Biochemist: The target is an isomerase from Pedobacter cryoconitis, and the binder is a minibinder of 89 residues.
Target sequence: MQTIEESITQYGKAWSTKGLENIKMALKNCWTPVSTYVDTQNDMITGIDDLAAHINELHEQTPGNKLQQLSKVDHHHNSGRFSWEFTGPDGKKIPGMDFLEFNDQNQITSIVGFFGPFTDL
Starting binder sequence: SSVKELTASGEAVKFVIEVYDFETKKTVEVEALIRHSKAKGRFVIAYFHDDMLYMAYVPADKLHFGEEVEVTVGKKRFILKVLRYIPPQ
Everything discussed here, structures and outcomes alike, is computed; no assay stands behind it. The first mutant is p.Tyr57Arg, in the binder's fourth strand. What does Tyr57 do before the change, and what follows?

Structural biologist: Tyr57 hydrogen-bonds to Glu57 of the target, which happens to share its number. The predicted effect of the substitution is positive, so Arg57 enters the working design. The new side chain forms a salt bridge with target Glu57. A likely reason is that a positive charge suits this acidic residue better than a neutral hydroxyl does.

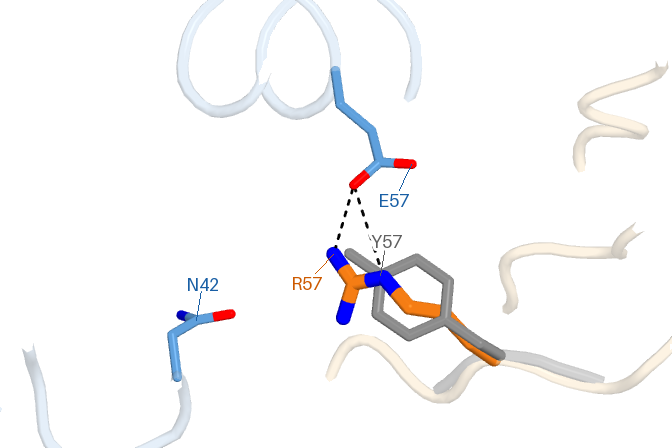
Close-up of p.Tyr57Arg, with the old side chain in gray, the new one in orange and target residues Asn42 and Glu57 in blue. Each close-up shows one of several predicted models, with close polar atoms joined by dashes; the text follows the consensus of the predictions, so the two can differ.

Biochemist: With Arg57 in place, consider p.Ile34Asn in the second strand. Does Ile34 touch the target at all?

Structural biologist: Only marginally, at target Gln61. Even so, the substitution is predicted to weaken binding by a large margin, and Ile34 stays. Asn34 has the same slight contact with Gln61, but the neighboring binder residue Arg35 loses its salt bridge with target Glu57 and its hydrogen bond to Gln61. Perhaps a polar side chain is a poor replacement for a greasy one here, disturbing the strand that carries Arg35.

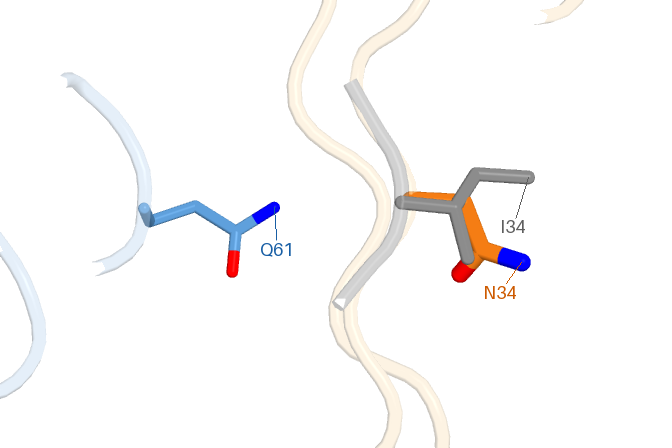
Close-up of p.Ile34Asn, with target residue Gln61.

Biochemist: Next is p.Phe48Leu, in the third strand. What does the phenylalanine contribute?

Structural biologist: Phe48 packs against Lys92 and Ile94 of the target. Swapping it for leucine is expected to leave affinity about where it was, and the working design keeps Phe48. Leu48 still reaches Lys92 but no longer Ile94. Meanwhile binder Asp51 gains a salt bridge with Lys92, which may offset the smaller hydrophobic contact.

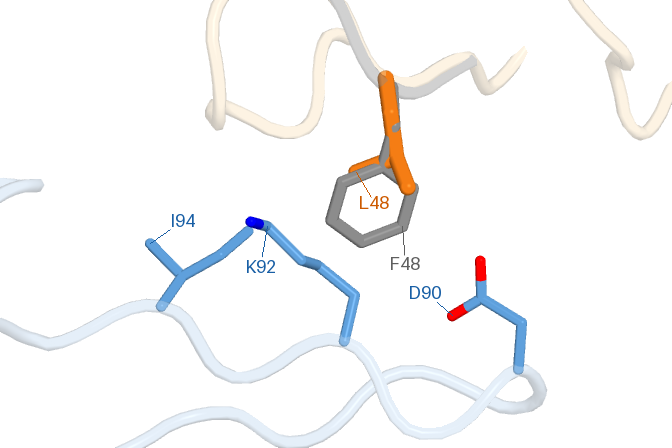
Close-up of p.Phe48Leu, with target residues Asp90, Lys92 and Ile94.

Biochemist: Now a triple mutant, p.Ala39Glu/Arg57Tyr/Tyr85Ile. One substitution restores the starting residue at 57. Where are the other two?

Structural biologist: Ala39 is in a loop and Tyr85 in the sixth strand, and neither has a steady contact with the target. Arg57 holds the salt bridge with target Glu57. Together the three changes are predicted to weaken binding, so none is carried forward. Tyr57 goes back to a hydrogen bond with Glu57, while Glu39 and Ile85 find no steady contact. The first mutant suggests that losing Arg57 contributes, but the shares of the other two cannot be separated.

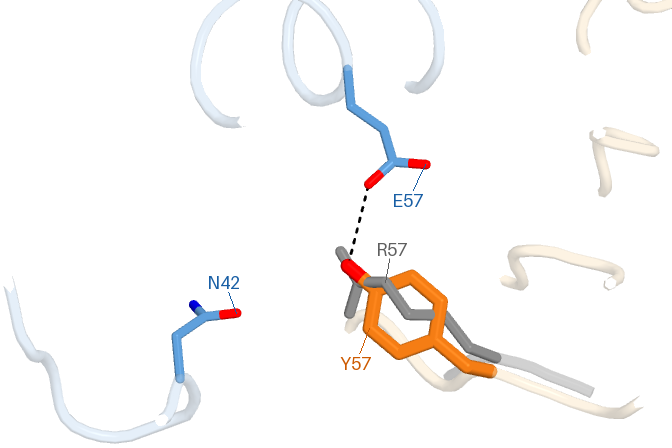
Close-up of Arg57Tyr from the triple mutant, with target residues Asn42 and Glu57.

Biochemist: Position 48 comes up again with p.Phe48Arg. This puts a charge where Phe48 packs on target Lys92 and Ile94. How does it fare?

Structural biologist: The computed affinity is essentially unchanged, and Phe48 remains. Arg48 forms a salt bridge with target Asp90 but also lies near Lys92, which is positive too. Attraction to one and repulsion from the other may roughly cancel. Elsewhere, Gly74 of the binder gains a backbone-to-backbone hydrogen bond with target Gln41, while Arg35 loses its contacts with Glu57 and Gln61.

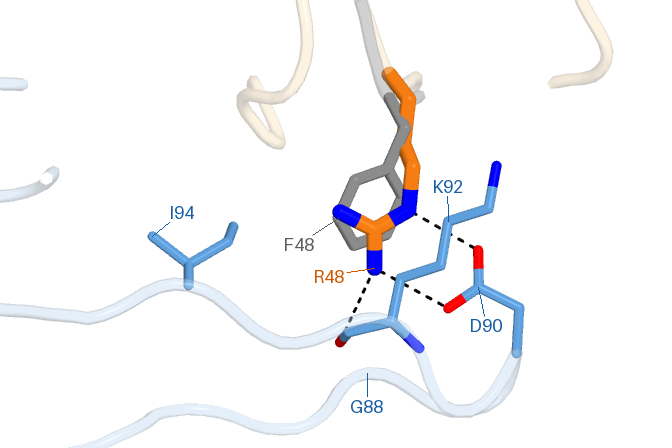
Close-up of p.Phe48Arg, with target residues Gly88, Asp90, Lys92 and Ile94.

Biochemist: Gly74 is in a loop. What happens in p.Gly74Ser, where the glycine gains a small polar side chain?

Structural biologist: The glycine makes only slight contact with target Thr40 and Gln41. The substitution is expected to reduce affinity greatly, and Gly74 is retained. That is surprising from the new contacts alone, since Ser74 hydrogen-bonds to the backbone of Thr40 and Gln41 and to the Gln41 side chain. However, binder Met52 loses its packing on Ile94, and Val73 loses its packing on Gln41. Possibly even a small added side chain shifts the surrounding fit.

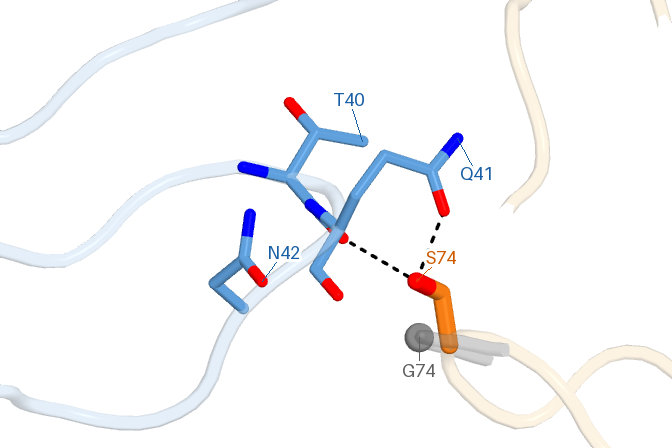
Close-up of p.Gly74Ser, with target residues Thr40, Gln41 and Asn42.

Biochemist: Back in the second strand, p.Ile34Ser offers a smaller polar side chain than asparagine. Ile34 still has just that faint contact with Gln61. Does the size matter?

Structural biologist: Apparently not enough to help: the predicted effect is strongly negative, and Ile34 stays. Ser34 also grazes Gln61, and Arg35 again loses its salt bridge with target Glu57 and its hydrogen bond to Gln61. Both polar replacements behave alike, which fits the idea that this position favors a hydrophobic side chain.

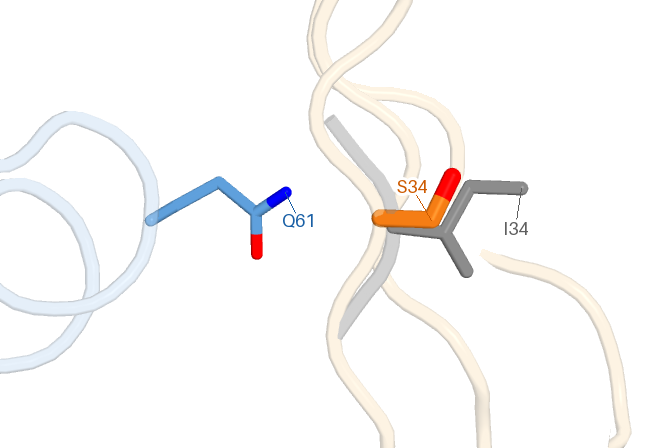
Close-up of p.Ile34Ser, with target residue Gln61.

Biochemist: Then p.Ala12Asp, in a loop. What is Ala12 near?

Structural biologist: It lightly touches Glu60, Gln61 and Pro63 of the target. The aspartate is predicted to weaken binding severely, so the alanine remains. The model does not place Asp12 reliably, so its contacts cannot be read. One plausible problem is a negative charge introduced close to acidic Glu60.

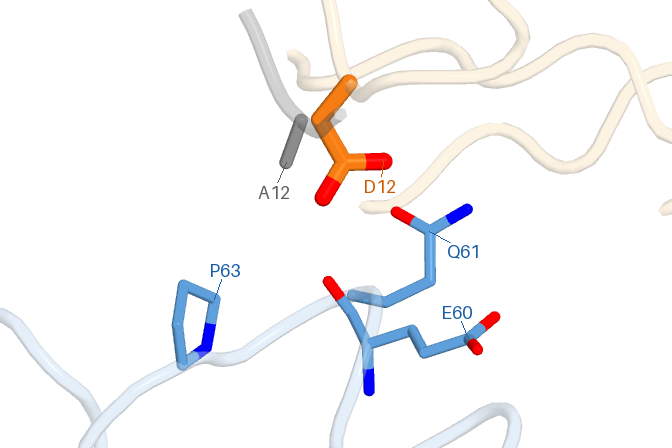
Close-up of p.Ala12Asp, with target residues Glu60, Gln61 and Pro63.

Biochemist: Consider p.Tyr54Leu in the fourth strand, which trades an aromatic side chain for an aliphatic one. What is there to lose?

Structural biologist: Little that is visible, as Tyr54 has only a slight contact with target Gln41. Yet the mutant is expected to bind far less well, and Tyr54 is kept. Leu54 actually packs more fully on Gln41, and Gly74 gains a backbone hydrogen bond with that same residue. The contacts do not explain this result.

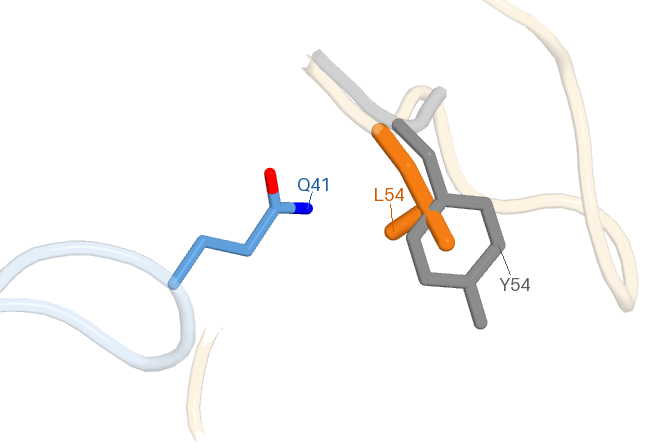
Close-up of p.Tyr54Leu, with target residue Gln41.

Biochemist: Arg35 has appeared several times as a bystander. In p.Arg35His it is changed directly. What does it hold in the working design?

Structural biologist: It forms salt bridges with target Glu57 and Glu60, packs on Glu60 and Gln61, and hydrogen-bonds to Gln61. Histidine is predicted to weaken binding, and the arginine stays. His35 retains only packing on Glu60. Histidine is shorter and mostly uncharged at neutral pH, so it probably answers the two acidic residues poorly.

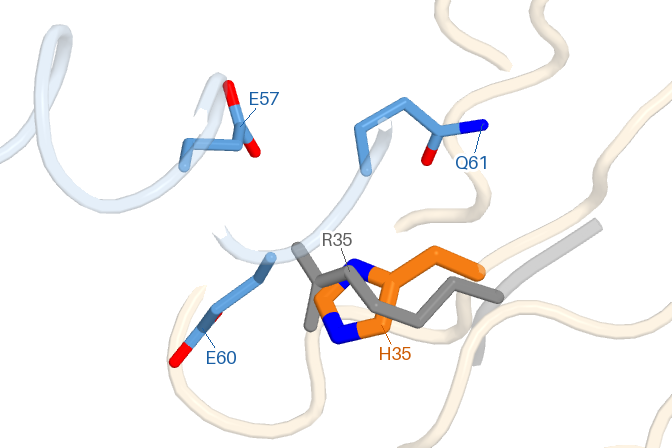
Close-up of p.Arg35His, with target residues Glu57, Glu60 and Gln61.

Biochemist: In the third strand, p.Ala46Ile enlarges a small side chain that packs on target Gln61. Is there room for it?

Structural biologist: The predictions suggest not. The effect is negative and large, and Ala46 remains. Ile46 still packs on Gln61, but Arg35 loses its salt bridge with Glu57 and binder Leu53 loses its packing on Phe86. The extra bulk may push neighboring parts of the interface out of place.

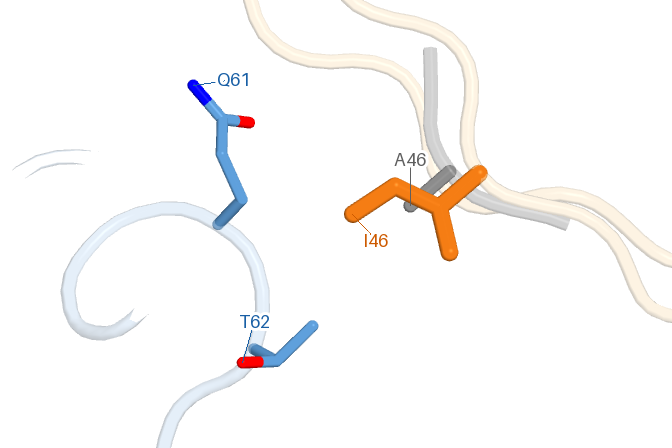
Close-up of p.Ala46Ile, with target residues Gln61 and Thr62.

Biochemist: Another triple mutant follows, p.Ala12Pro/Ser37Asp/Tyr47Phe. Ala12 has its light contacts with Glu60, Gln61 and Pro63. What about Ser37 and Tyr47?

Structural biologist: Ser37, in the second strand, and Tyr47, in the third, have no steady contact with the target. The combination is predicted to strengthen binding, so all three substitutions join Arg57 in the working design. Pro12 now packs on Gln61 and Pro63, and Gly74 gains a backbone-to-backbone hydrogen bond with Gln41. Asp37 sits near target Glu57, a pairing of like charges that looks unhelpful, and Phe47 has no steady contact. The packing by Pro12 is an attractive explanation, but nothing isolates it from the other two changes.

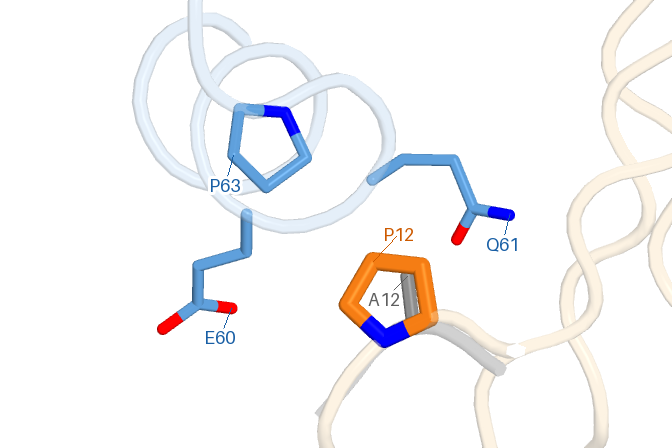
Close-up of Ala12Pro from the triple mutant, with target residues Glu60, Gln61 and Pro63.

Biochemist: With that new background, p.Phe48Leu is examined again. Phe48 still packs on Lys92 and Ile94. Does the answer change?

Structural biologist: No, predicted binding again barely moves, and Phe48 is kept. Leu48 packs on Lys92 alone, and Asp51 once more gains its salt bridge with that lysine. The same offset between lost hydrophobic contact and gained charge pairing could apply.

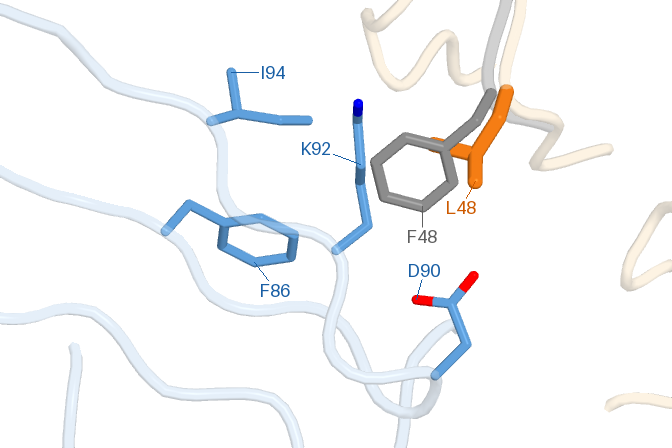
Close-up of p.Phe48Leu in the updated working design, with target residues Phe86, Asp90, Lys92 and Ile94.

Biochemist: Now a much larger side chain, in p.Val44Trp. Val44 is in the third strand. What does it do there?

Structural biologist: It packs on target Gln61, and its backbone hydrogen-bonds to the same residue. Tryptophan is expected to reduce affinity sharply, so Val44 stays. Trp44 packs on Glu57 and Gln61, binder Lys40 gains a salt bridge with Glu57, and the Met55 backbone bonds to Gln41. Against that, the backbone bond at 44 disappears, Arg35 and Arg57 both lose their salt bridges with Glu57, and Arg35 loses its bond to Gln61. The large ring system probably displaces better-placed partners.

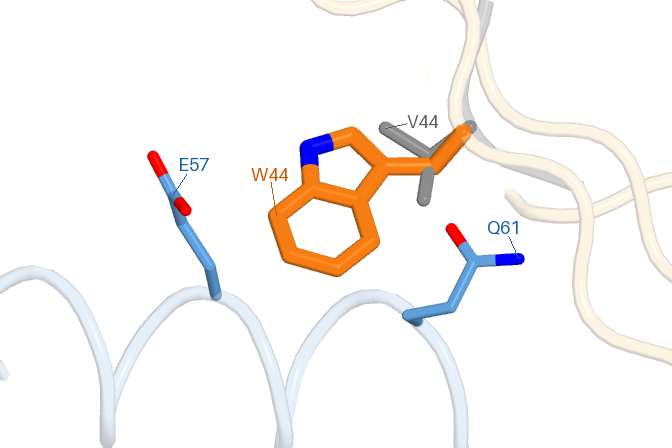
Close-up of p.Val44Trp, with target residues Glu57 and Gln61.

Biochemist: The same strand holds Arg42, which p.Arg42Pro replaces. What is its role?

Structural biologist: Arg42 forms a salt bridge with target Glu57. The proline is predicted to weaken binding greatly, and Arg42 remains. Pro42 has no steady contact with the target, and Arg35 loses its salt bridge with Glu57 and its hydrogen bond to Gln61. Removing a positive charge beside an acidic residue is a likely part of the cost.

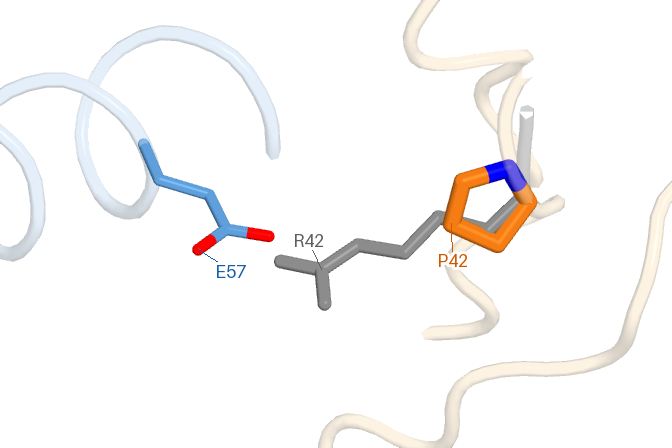
Close-up of p.Arg42Pro, with target residue Glu57.

Biochemist: Next is p.Ile34Asn/Val73Ala/Gly74Phe. Ile34 grazes Gln61, as before. What do the other two contribute?

Structural biologist: Val73, in the fifth strand, packs on target Gln41, and Gly74 shares a backbone-to-backbone hydrogen bond with it. The predicted effect of the trio is heavily negative, and all three original residues stay. Phe74 packs on Thr40, Gln41 and Asn42, and Met52 now packs on Gln41, but Ala73 has no steady contact and the Gly74 hydrogen bond is gone. Asn34 was costly by itself in an earlier background, so it may account for much of this. The effects of Ala73 and Phe74 remain unresolved.

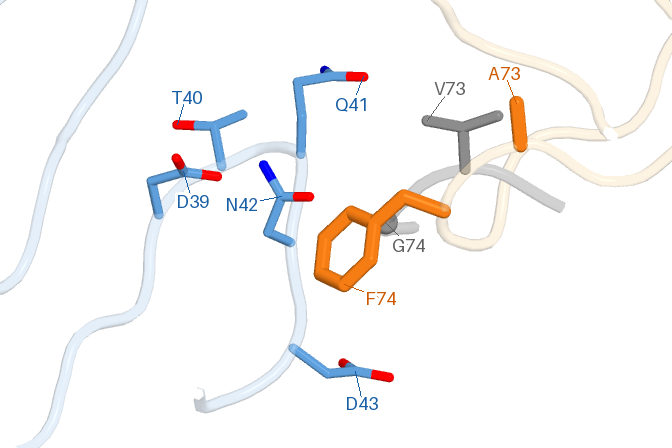
Close-up of Gly74Phe and Val73Ala from the triple mutant, with target residues Asp39, Thr40, Gln41, Asn42 and Asp43.

Biochemist: Position 57 returns with p.Arg57Phe, an aromatic side chain without tyrosine's hydroxyl. What becomes of the salt bridge to target Glu57?

Structural biologist: It is lost, and the substitution is predicted to weaken binding by a wide margin. Arg57 stays. Phe57 has no steady contact with the target, although Met55 of the binder now packs on Glu57. A side chain with neither charge nor a polar group probably has little to offer that glutamate.

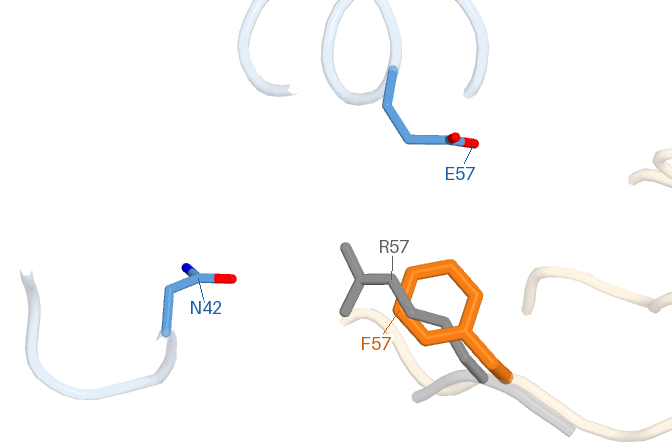
Close-up of p.Arg57Phe, with target residues Asn42 and Glu57.

Biochemist: Also in the fourth strand, p.Leu53Phe swaps one hydrophobic residue for a larger aromatic one. What does Leu53 touch?

Structural biologist: Its side chain packs on target Phe86, and its backbone hydrogen-bonds to Gln41. The substitution is expected to enhance affinity, and Phe53 is carried forward. The backbone bond persists, while the side chain packs on Leu58 and Thr62 as well as Phe86. Met55 also packs on Glu57. The broader hydrophobic surface of phenylalanine plausibly accounts for the gain.

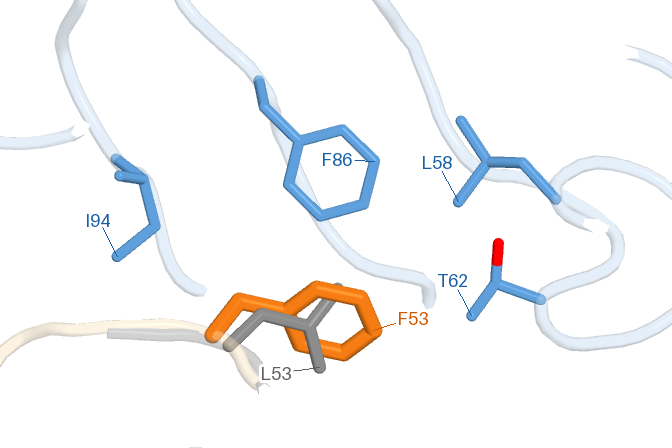
Close-up of p.Leu53Phe, with target residues Leu58, Thr62, Phe86 and Ile94.

Biochemist: Then there is p.Asp51Glu, which keeps the charge and lengthens the side chain. What does this loop residue contact?

Structural biologist: Asp51 only brushes against target Ile94. The mutant is predicted to bind about as well as the working design, which keeps Asp51. Glu51 makes the same slight contact, so a near-neutral result is unsurprising for two acidic residues of similar character.

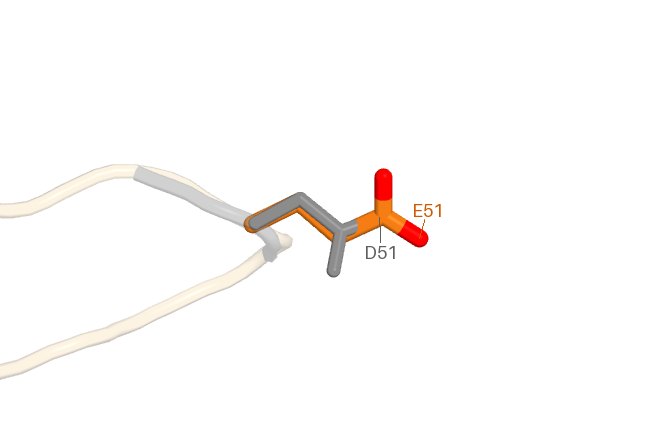
Close-up of p.Asp51Glu, where no target residue is close enough to be drawn.

Biochemist: Which design stands as the overall best?

Structural biologist: It is the one carrying Pro12, Asp37, Phe47, Phe53 and Arg57, and its predicted binding is far stronger than that of the starting design.
Final binder sequence: SSVKELTASGEPVKFVIEVYDFETKKTVEVEALIRHDKAKGRFVIAFFHDDMFYMARVPADKLHFGEEVEVTVGKKRFILKVLRYIPPQ

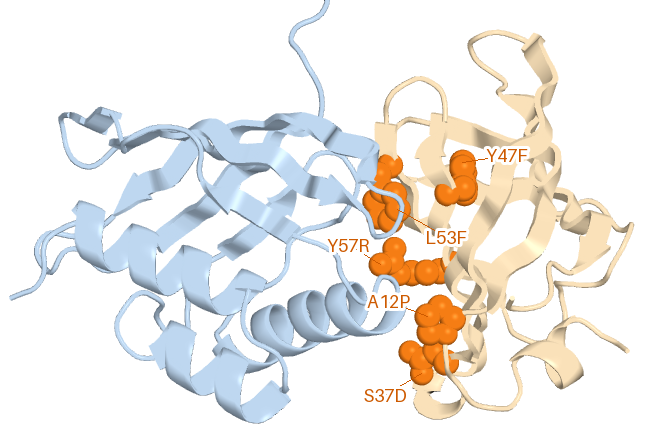
The whole final complex, with the target in pale blue, the binder in pale orange and the side chains that differ from the start as orange spheres.

Biochemist: What, then, does this target want from a binder?

Structural biologist: The predictions favor positive charge facing target Glu57 and Glu60. Arginines at binder positions 35, 42 and 57 supply it, and every replacement tried for them does worse, though Tyr57 is restored only alongside other changes. Near Gln41, Leu58, Thr62 and Phe86, they favor a broad hydrophobic side chain at 53, with phenylalanine ahead of leucine. The backbones of Leu33, Val44 and Phe53 add hydrogen bonds to Gln61 or Gln41.

Biochemist: And what should a designer avoid?

Structural biologist: The predictions disfavor bulk at 44 and 46, where valine and alanine fit against Gln61, and they favor leaving Gly74 alone, although phenylalanine there is seen only in combination. They also favor a hydrophobic residue at 34, despite its faint contact with the target, and tyrosine over leucine at 54, for reasons that stay unclear. Aspartate at 12 looks harmful. Proline there appears only in a favorable trio, so its own value is unproven, as is that of Asp37 and Phe47. Position 48 is forgiving, with phenylalanine, leucine and arginine predicted to be nearly equivalent, and at 51 aspartate and glutamate look interchangeable.